The target is a putative restriction endonuclease domain-containing protein from Acidobacteriaceae.

Target sequence: MATSVLIPISEYLKTTYRPDREYLDGEVVERHVGKWEHSRVQALLTGWFIQHERSWNIQTATEWRTQVSSTRVRIPDLVLVRSGAQPEVLEDAPLLVIEILSPDDSYSDTQQRAEDYLRMGVTTIWIIDPSTRTGRVCSGSNWMQRERLEVAGTAIYVPLDRVFEALVSGGVVEETK

Starting minibinder: GPTEEELDNAKRRFEVAYLTYEDYADAVEAGDEEDIEFFFYVFEYAKNRFVNYMDELAEKYLQ

Folding the sequences together gives this model.
């Protein structure tokens, strides 16, 4: 019971939380706290996409309030949108949503987040798990593992092996060749 | 003053920035132009997240 006081979405939208919080059907909800691996993968992905923003005609944003329905606001770890003027709160389906798992995430919570993005019209969702060093494409209840994550019909991709190689800090992997 | 959670967040952001600088510095030493550009953007992002958070804390507590 403690902190679950219902408020209107208009009150949530005008409030700044630190750390930021999601809004689900009247309730302000805490997000998981990103740990080192989550924070590192987020930075690596951001650097990768920013490097390609001009060639792929995209803009990259992390932790951007995304109104997924009239009563729900999520904060995805990373989104890609077409270049252009962007609103303070994202209301249109981005080109890509990326969720980076942390040890505290449950399958059920992750699936509910993906369902919100699918309902708003997102067609490509990546689930990246630093602990298993895997990436999956989410289409509803199916999370299909891929070695190379791509956005269908575009040139957008991420080389997961390069991201995970850099995750081991210091970045240098001794090549035997 | 800042809460324990705020201090932990600042420390984590600093640690990410510091380690990403090492990746950038390693790329520079190796002379790999593609890696230099990649890790430059990674480092700039991580540094800005730390600096912006510290500015936020300063605004909140050092009025």

All structures here, and all gains, losses and ties in binding, are computed rather than measured.

## D23H

Is D23H predicted to make a stronger binder, a weaker one, or no difference? A weaker one, so the starting design remains the reference, the best so far. D23, on the binder's first helix, forms a salt bridge with the target's R40. With histidine, the binder cannot be placed confidently on the target, probably because a mostly neutral ring cannot supply the negative charge that pairs with arginine.

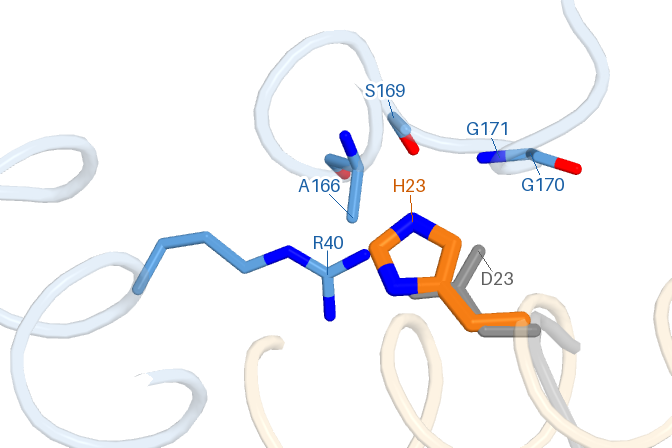
D23H is laid onto the reference pose near target R40 and A166, with the old side chain gray, the new one orange and target residues blue. Throughout, dashed lines are the polar contacts of just the one model drawn; some don't hold up in repeat predictions, and the text doesn't count them.

## Y41S

Does Y41S undermine what the reference does well? Yes, predicted binding suffers. Y41, on the binder's second helix, lies against G47, I50 and Q51 of a target helix. The serine design has no reliable modelled position, and so short a side chain presumably leaves that patch uncovered.

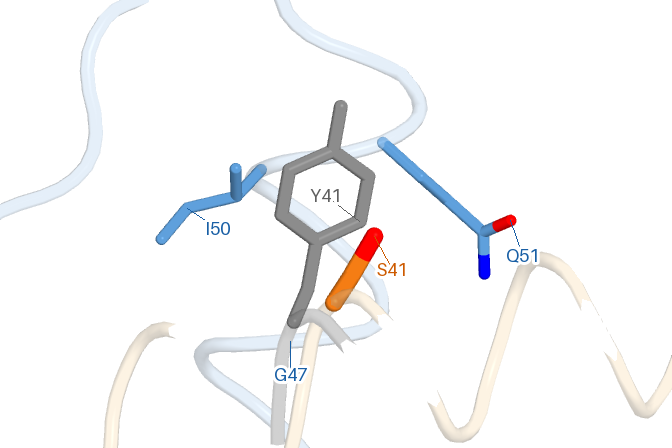
Y41S is shown with target G47, I50 and Q51.

## Y45N

After Y45N, does predicted binding go down? Yes, it falls. The binder's Y45 rests on target A43, T46 and T62 and hydrogen-bonds to T62. With asparagine, the docking is uncertain. An amide can form hydrogen bonds too, but likely lacks the reach and packing surface of the ring.

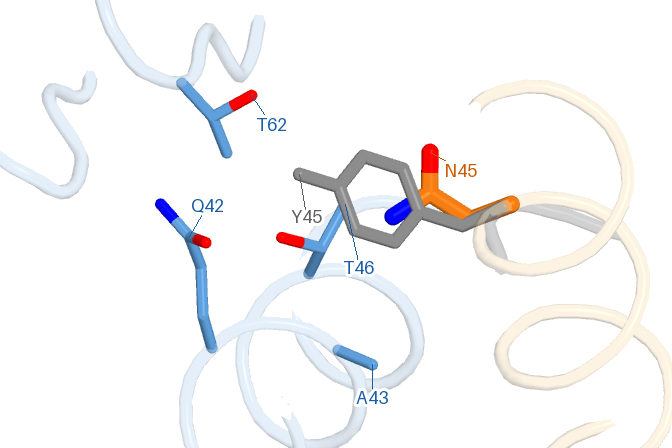
Y45N is overlaid on the reference pose beside target A43, T46 and T62.

## F38Y

Where does F38Y belong: stronger, weaker or unchanged? Weaker, by prediction. The binder's F38 nestles among target L44, G47, W48 and R162, whereas the tyrosine design yields no trustworthy complex. Only a hydroxyl is added, which suggests that a polar tip fits this largely hydrophobic site poorly.

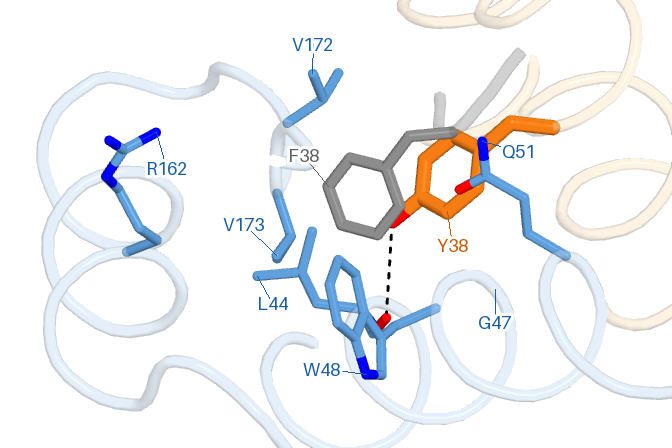
F38Y appears among target L44, G47, W48 and R162.

## E34Q

Does E34Q set the reference back? Yes, it is expected to bind less well. The binder's E34 only grazes target Q51 and R162, yet glutamine leaves the binder's placement in doubt. Such light contact does not explain the loss, though longer-range attraction between glutamate and R162 may matter.

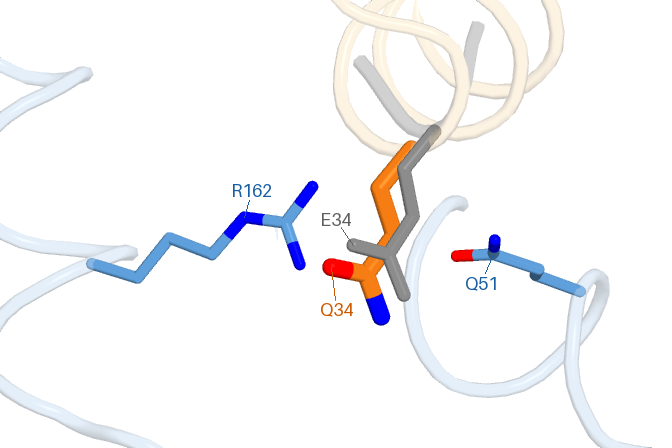
E34Q is laid onto the reference pose near target Q51 and R162.

## F38R

Does modelled binding drop with F38R? Yes, it drops. The binder gives up the ring that meets target L44, G47, W48 and R162, and no dependable arrangement emerges. Arginine probably packs poorly here and may be repelled by the target's R162.

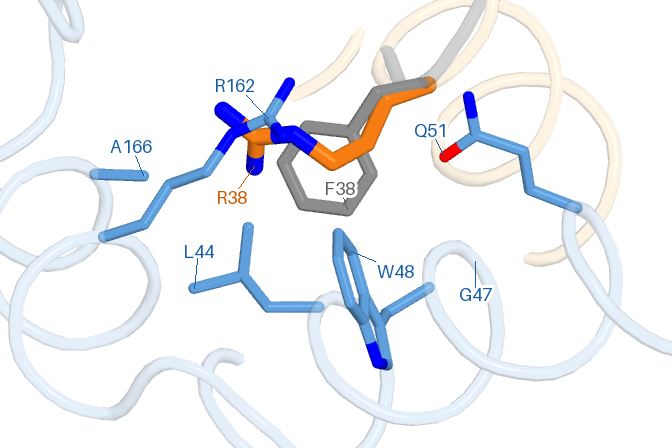
F38R is overlaid on the reference pose among target L44, W48 and R162.

## Y41Q

Is the Y41Q design stronger, weaker or the same? It is computed to be weaker. The binder's tyrosine covers target G47, I50 and Q51, while glutamine's contacts cannot be assigned with confidence. Since both serine and the longer glutamine lose ground, the flat aromatic face seems to be what counts.

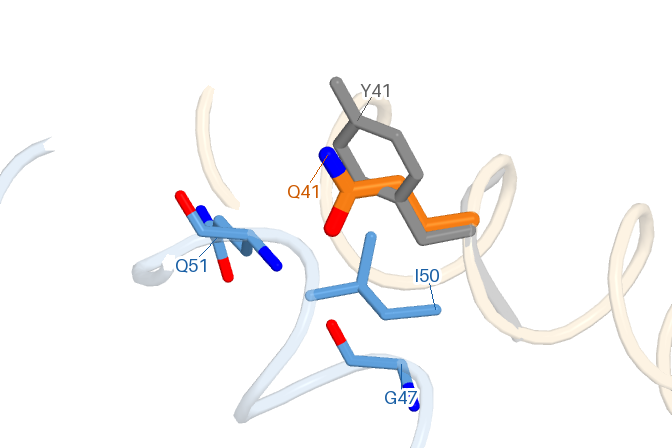
Y41Q is superimposed on the reference pose beside target G47, I50 and Q51.

## V42Y

Does V42Y undercut the reference's hold on the target? Yes, the predicted hold loosens. The binder's V42 sits directly against target A43 and L44, and the tyrosine design has no settled fit. A bulky ring probably wedges apart helices that need to lie close.

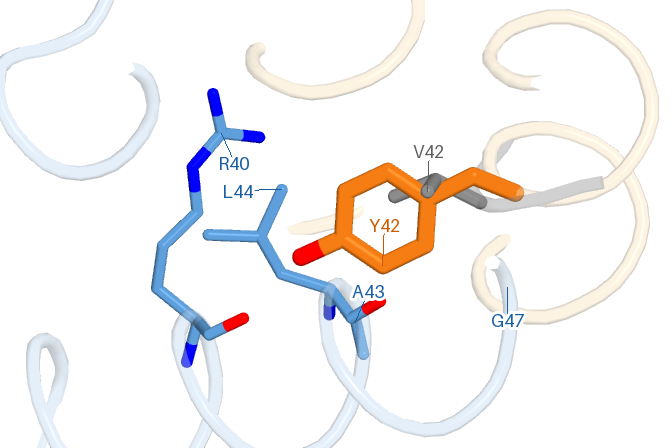
V42Y is laid onto the reference pose by target R40, A43, L44 and G47.

## D26L

Does predicted binding decline after D26L? No, it stays about level, and the replacement is not kept. Neither aspartate nor leucine at this spot on the binder's first helix makes lasting contact with the target, so the added hydrophobic surface apparently goes unused.

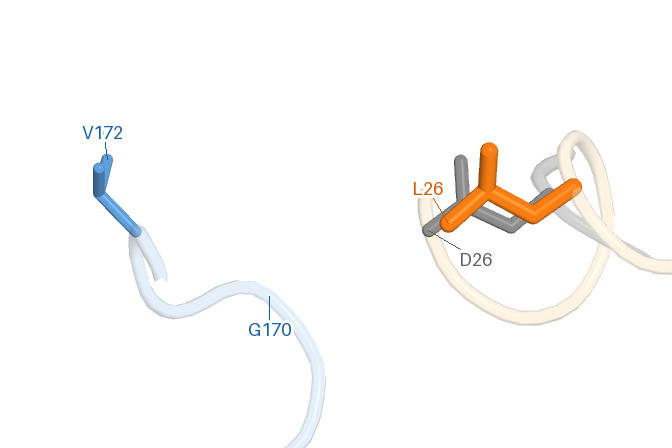
D26L is shown with target G170 and V172.

## D35W

How does D35W sort: stronger, weaker or no change? Predicted binding is weaker. The binder's D35 makes a salt bridge with target R162, and with tryptophan the bound position is unclear. As at binder position 23, a ring appears to be a poor substitute for a matched charge.

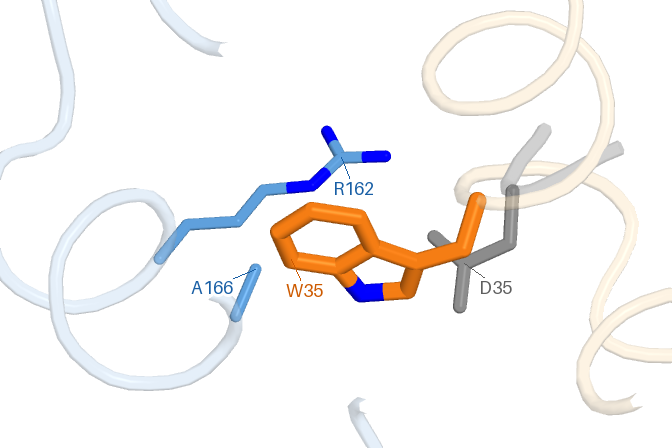
D35W is overlaid on the reference pose near target R162 and A166.

## Y45A

Does Y45A erode what the reference achieves? Yes, according to the prediction. Alanine strips the binder of the ring lying on target A43, T46 and T62 and the hydroxyl bonded to T62, leaving no convincing docking. Like asparagine, it alters both features at once, so their separate worth is unknown.

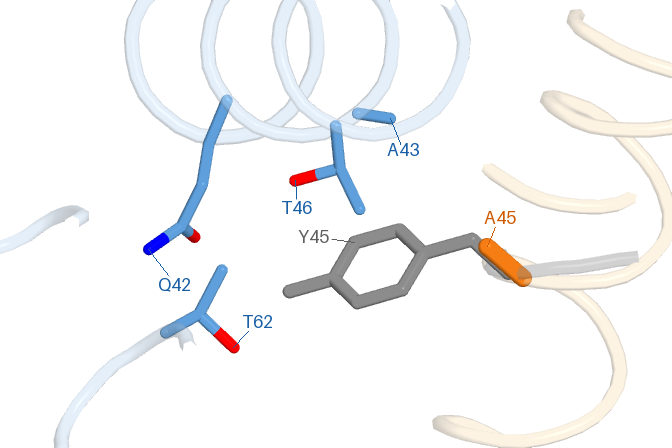
Y45A is superimposed on the reference pose beside target A43, T46 and T62.

## V42M

Is binding expected to go down with V42M? Yes, it goes down, and the starting design is still the reference. The binder's valine fits against target A43 and L44, but the methionine design cannot be positioned reliably. Methionine is hydrophobic and flexible, so its loss, alongside tyrosine's, points to a shortage of room.

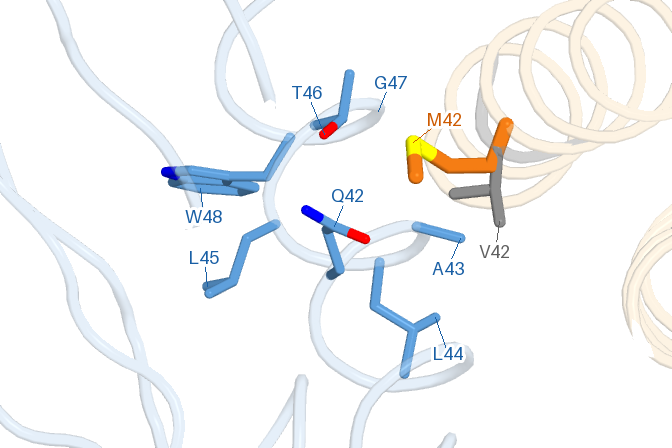
V42M is laid onto the reference pose along target residues Q42 to W48.

## F38W

Does F38W come out stronger, weaker or unchanged? Stronger, by prediction, and this design becomes the reference. The binder's W38 keeps phenylalanine's packing against target G47, W48 and R162, reaches V163, and hydrogen-bonds to the backbone of L44. The binder's neighboring F39 also gains contact with target L44.

The likely advantage is that tryptophan offers a broader hydrophobic face together with a ring NH placed where the target can accept it. Tyrosine carries its polar group at the far tip, where it may find no such partner.

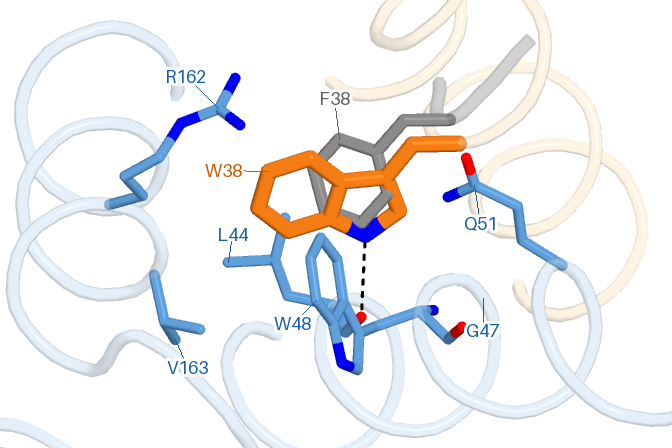
F38W appears among target L44, G47, W48, R162 and V163.

## N9H

Does adding N9H undermine the F38W reference? No, it roughly keeps pace in the prediction, and the reference stays as it is. N9, on the binder's first helix, has no consistent target contact, and histidine merely brushes V33 in a target loop. That is probably too little to matter.

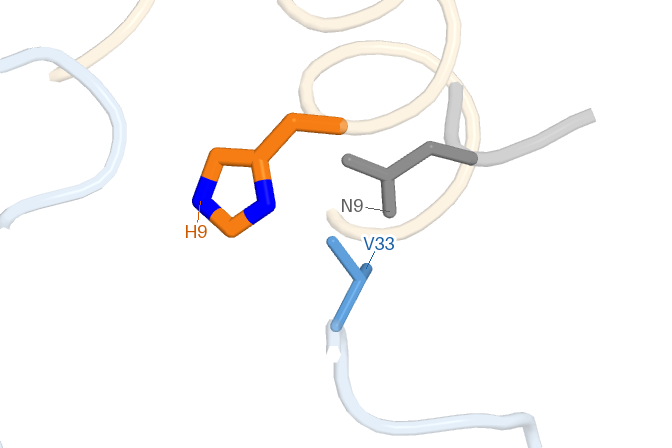
N9H is shown near target V33.

## V42A

With V42A added to the reference, does predicted binding go down? No, it rises sharply, and V42A is carried forward with F38W. The binder's valine presses on target A43, L44 and G47, whereas alanine only skims them. Elsewhere, the binder's V16 gains contact with target S39.

Given the losses with tyrosine and methionine, a plausible reading is that even valine is too large here. Trimming it may let the surrounding interface settle, and alanine also suits a helix better than branched valine does.

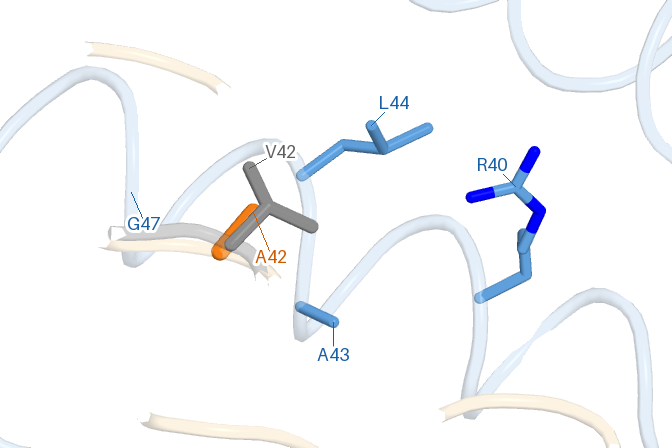
V42A is shown beside target R40, A43, L44 and G47.

## V16Q

Does V16Q leave the reference stronger, weaker or the same? Far weaker, by prediction, so it is not kept. V16, on the binder's first helix, leans on target S39 and R40. Glutamine still meets R40 and forms a hydrogen bond to the backbone of S39. However, the binder's R12 loses its hydrogen bond to the backbone of target G34, along with its packing against K35 and W36. The longer, polar side chain seems to disturb this end of the interface, costing more than its new bond returns.

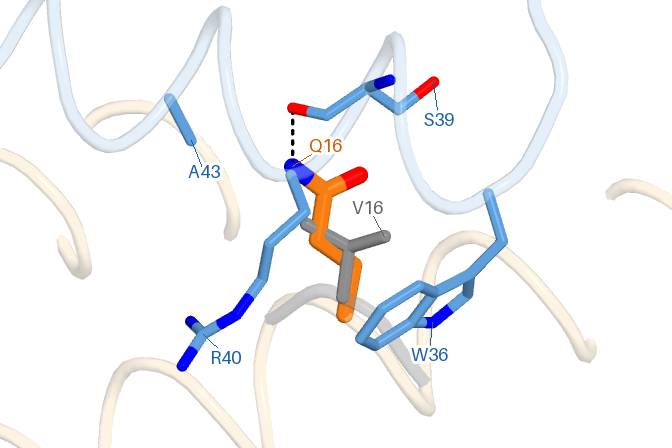
V16Q appears with target W36, S39, R40 and A43.

## The resulting design

Which design ranks highest overall? The one carrying F38W+V42A, which has a confidently modelled interface and is predicted to bind far better than the start.

Final sequence: GPTEEELDNAKRRFEVAYLTYEDYADAVEAGDEEDIEWFFYAFEYAKNRFVNYMDELAEKYLQ

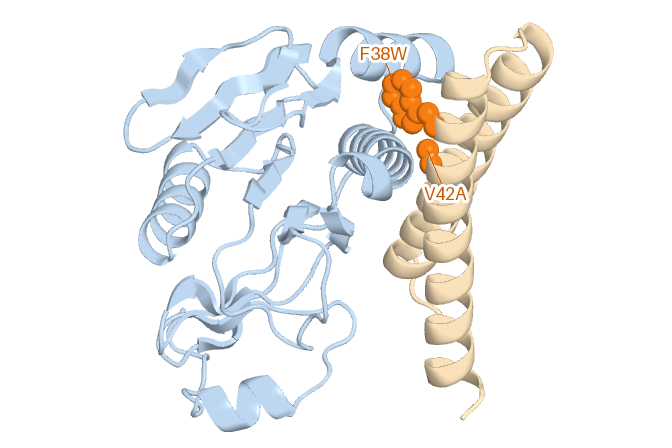
The whole final complex shows the target in pale blue and the binder in pale orange, with the F38W+V42A side chains as orange spheres.

## What the target wants

What do the predictions favor in a binder? At the center, they favor aromatic side chains around a very small one, all facing the target helix that includes A43 through Q51. Of the residues compared, tryptophan does best at binder position 38, tyrosine at 41 and 45, and alanine at 42.

Around that core, they favor acidic residues at binder positions 23 and 35, paired with target R40 and R162, and glutamate over glutamine at 34. Compact, hydrophobic valine is preferred at binder position 16, where it appears to let the binder's R12 reach target G34, K35 and W36. The final model also has binder L19 against target W36, binder T20 hydrogen-bonded to target R40, and salt bridges from binder R49 and E59 to target E63 and R18, respectively, though no replacement tests their importance.

The predictions disfavor bulk at binder position 42, tyrosine or arginine at 38, loss of the rings at 41 and 45, and removal of the acids near the target's arginines. They also warn against gaining a hydrogen bond at the expense of neighboring contacts, as with glutamine at 16. The replacements at binder positions 9 and 26, which scarcely engage the target, make little predicted difference.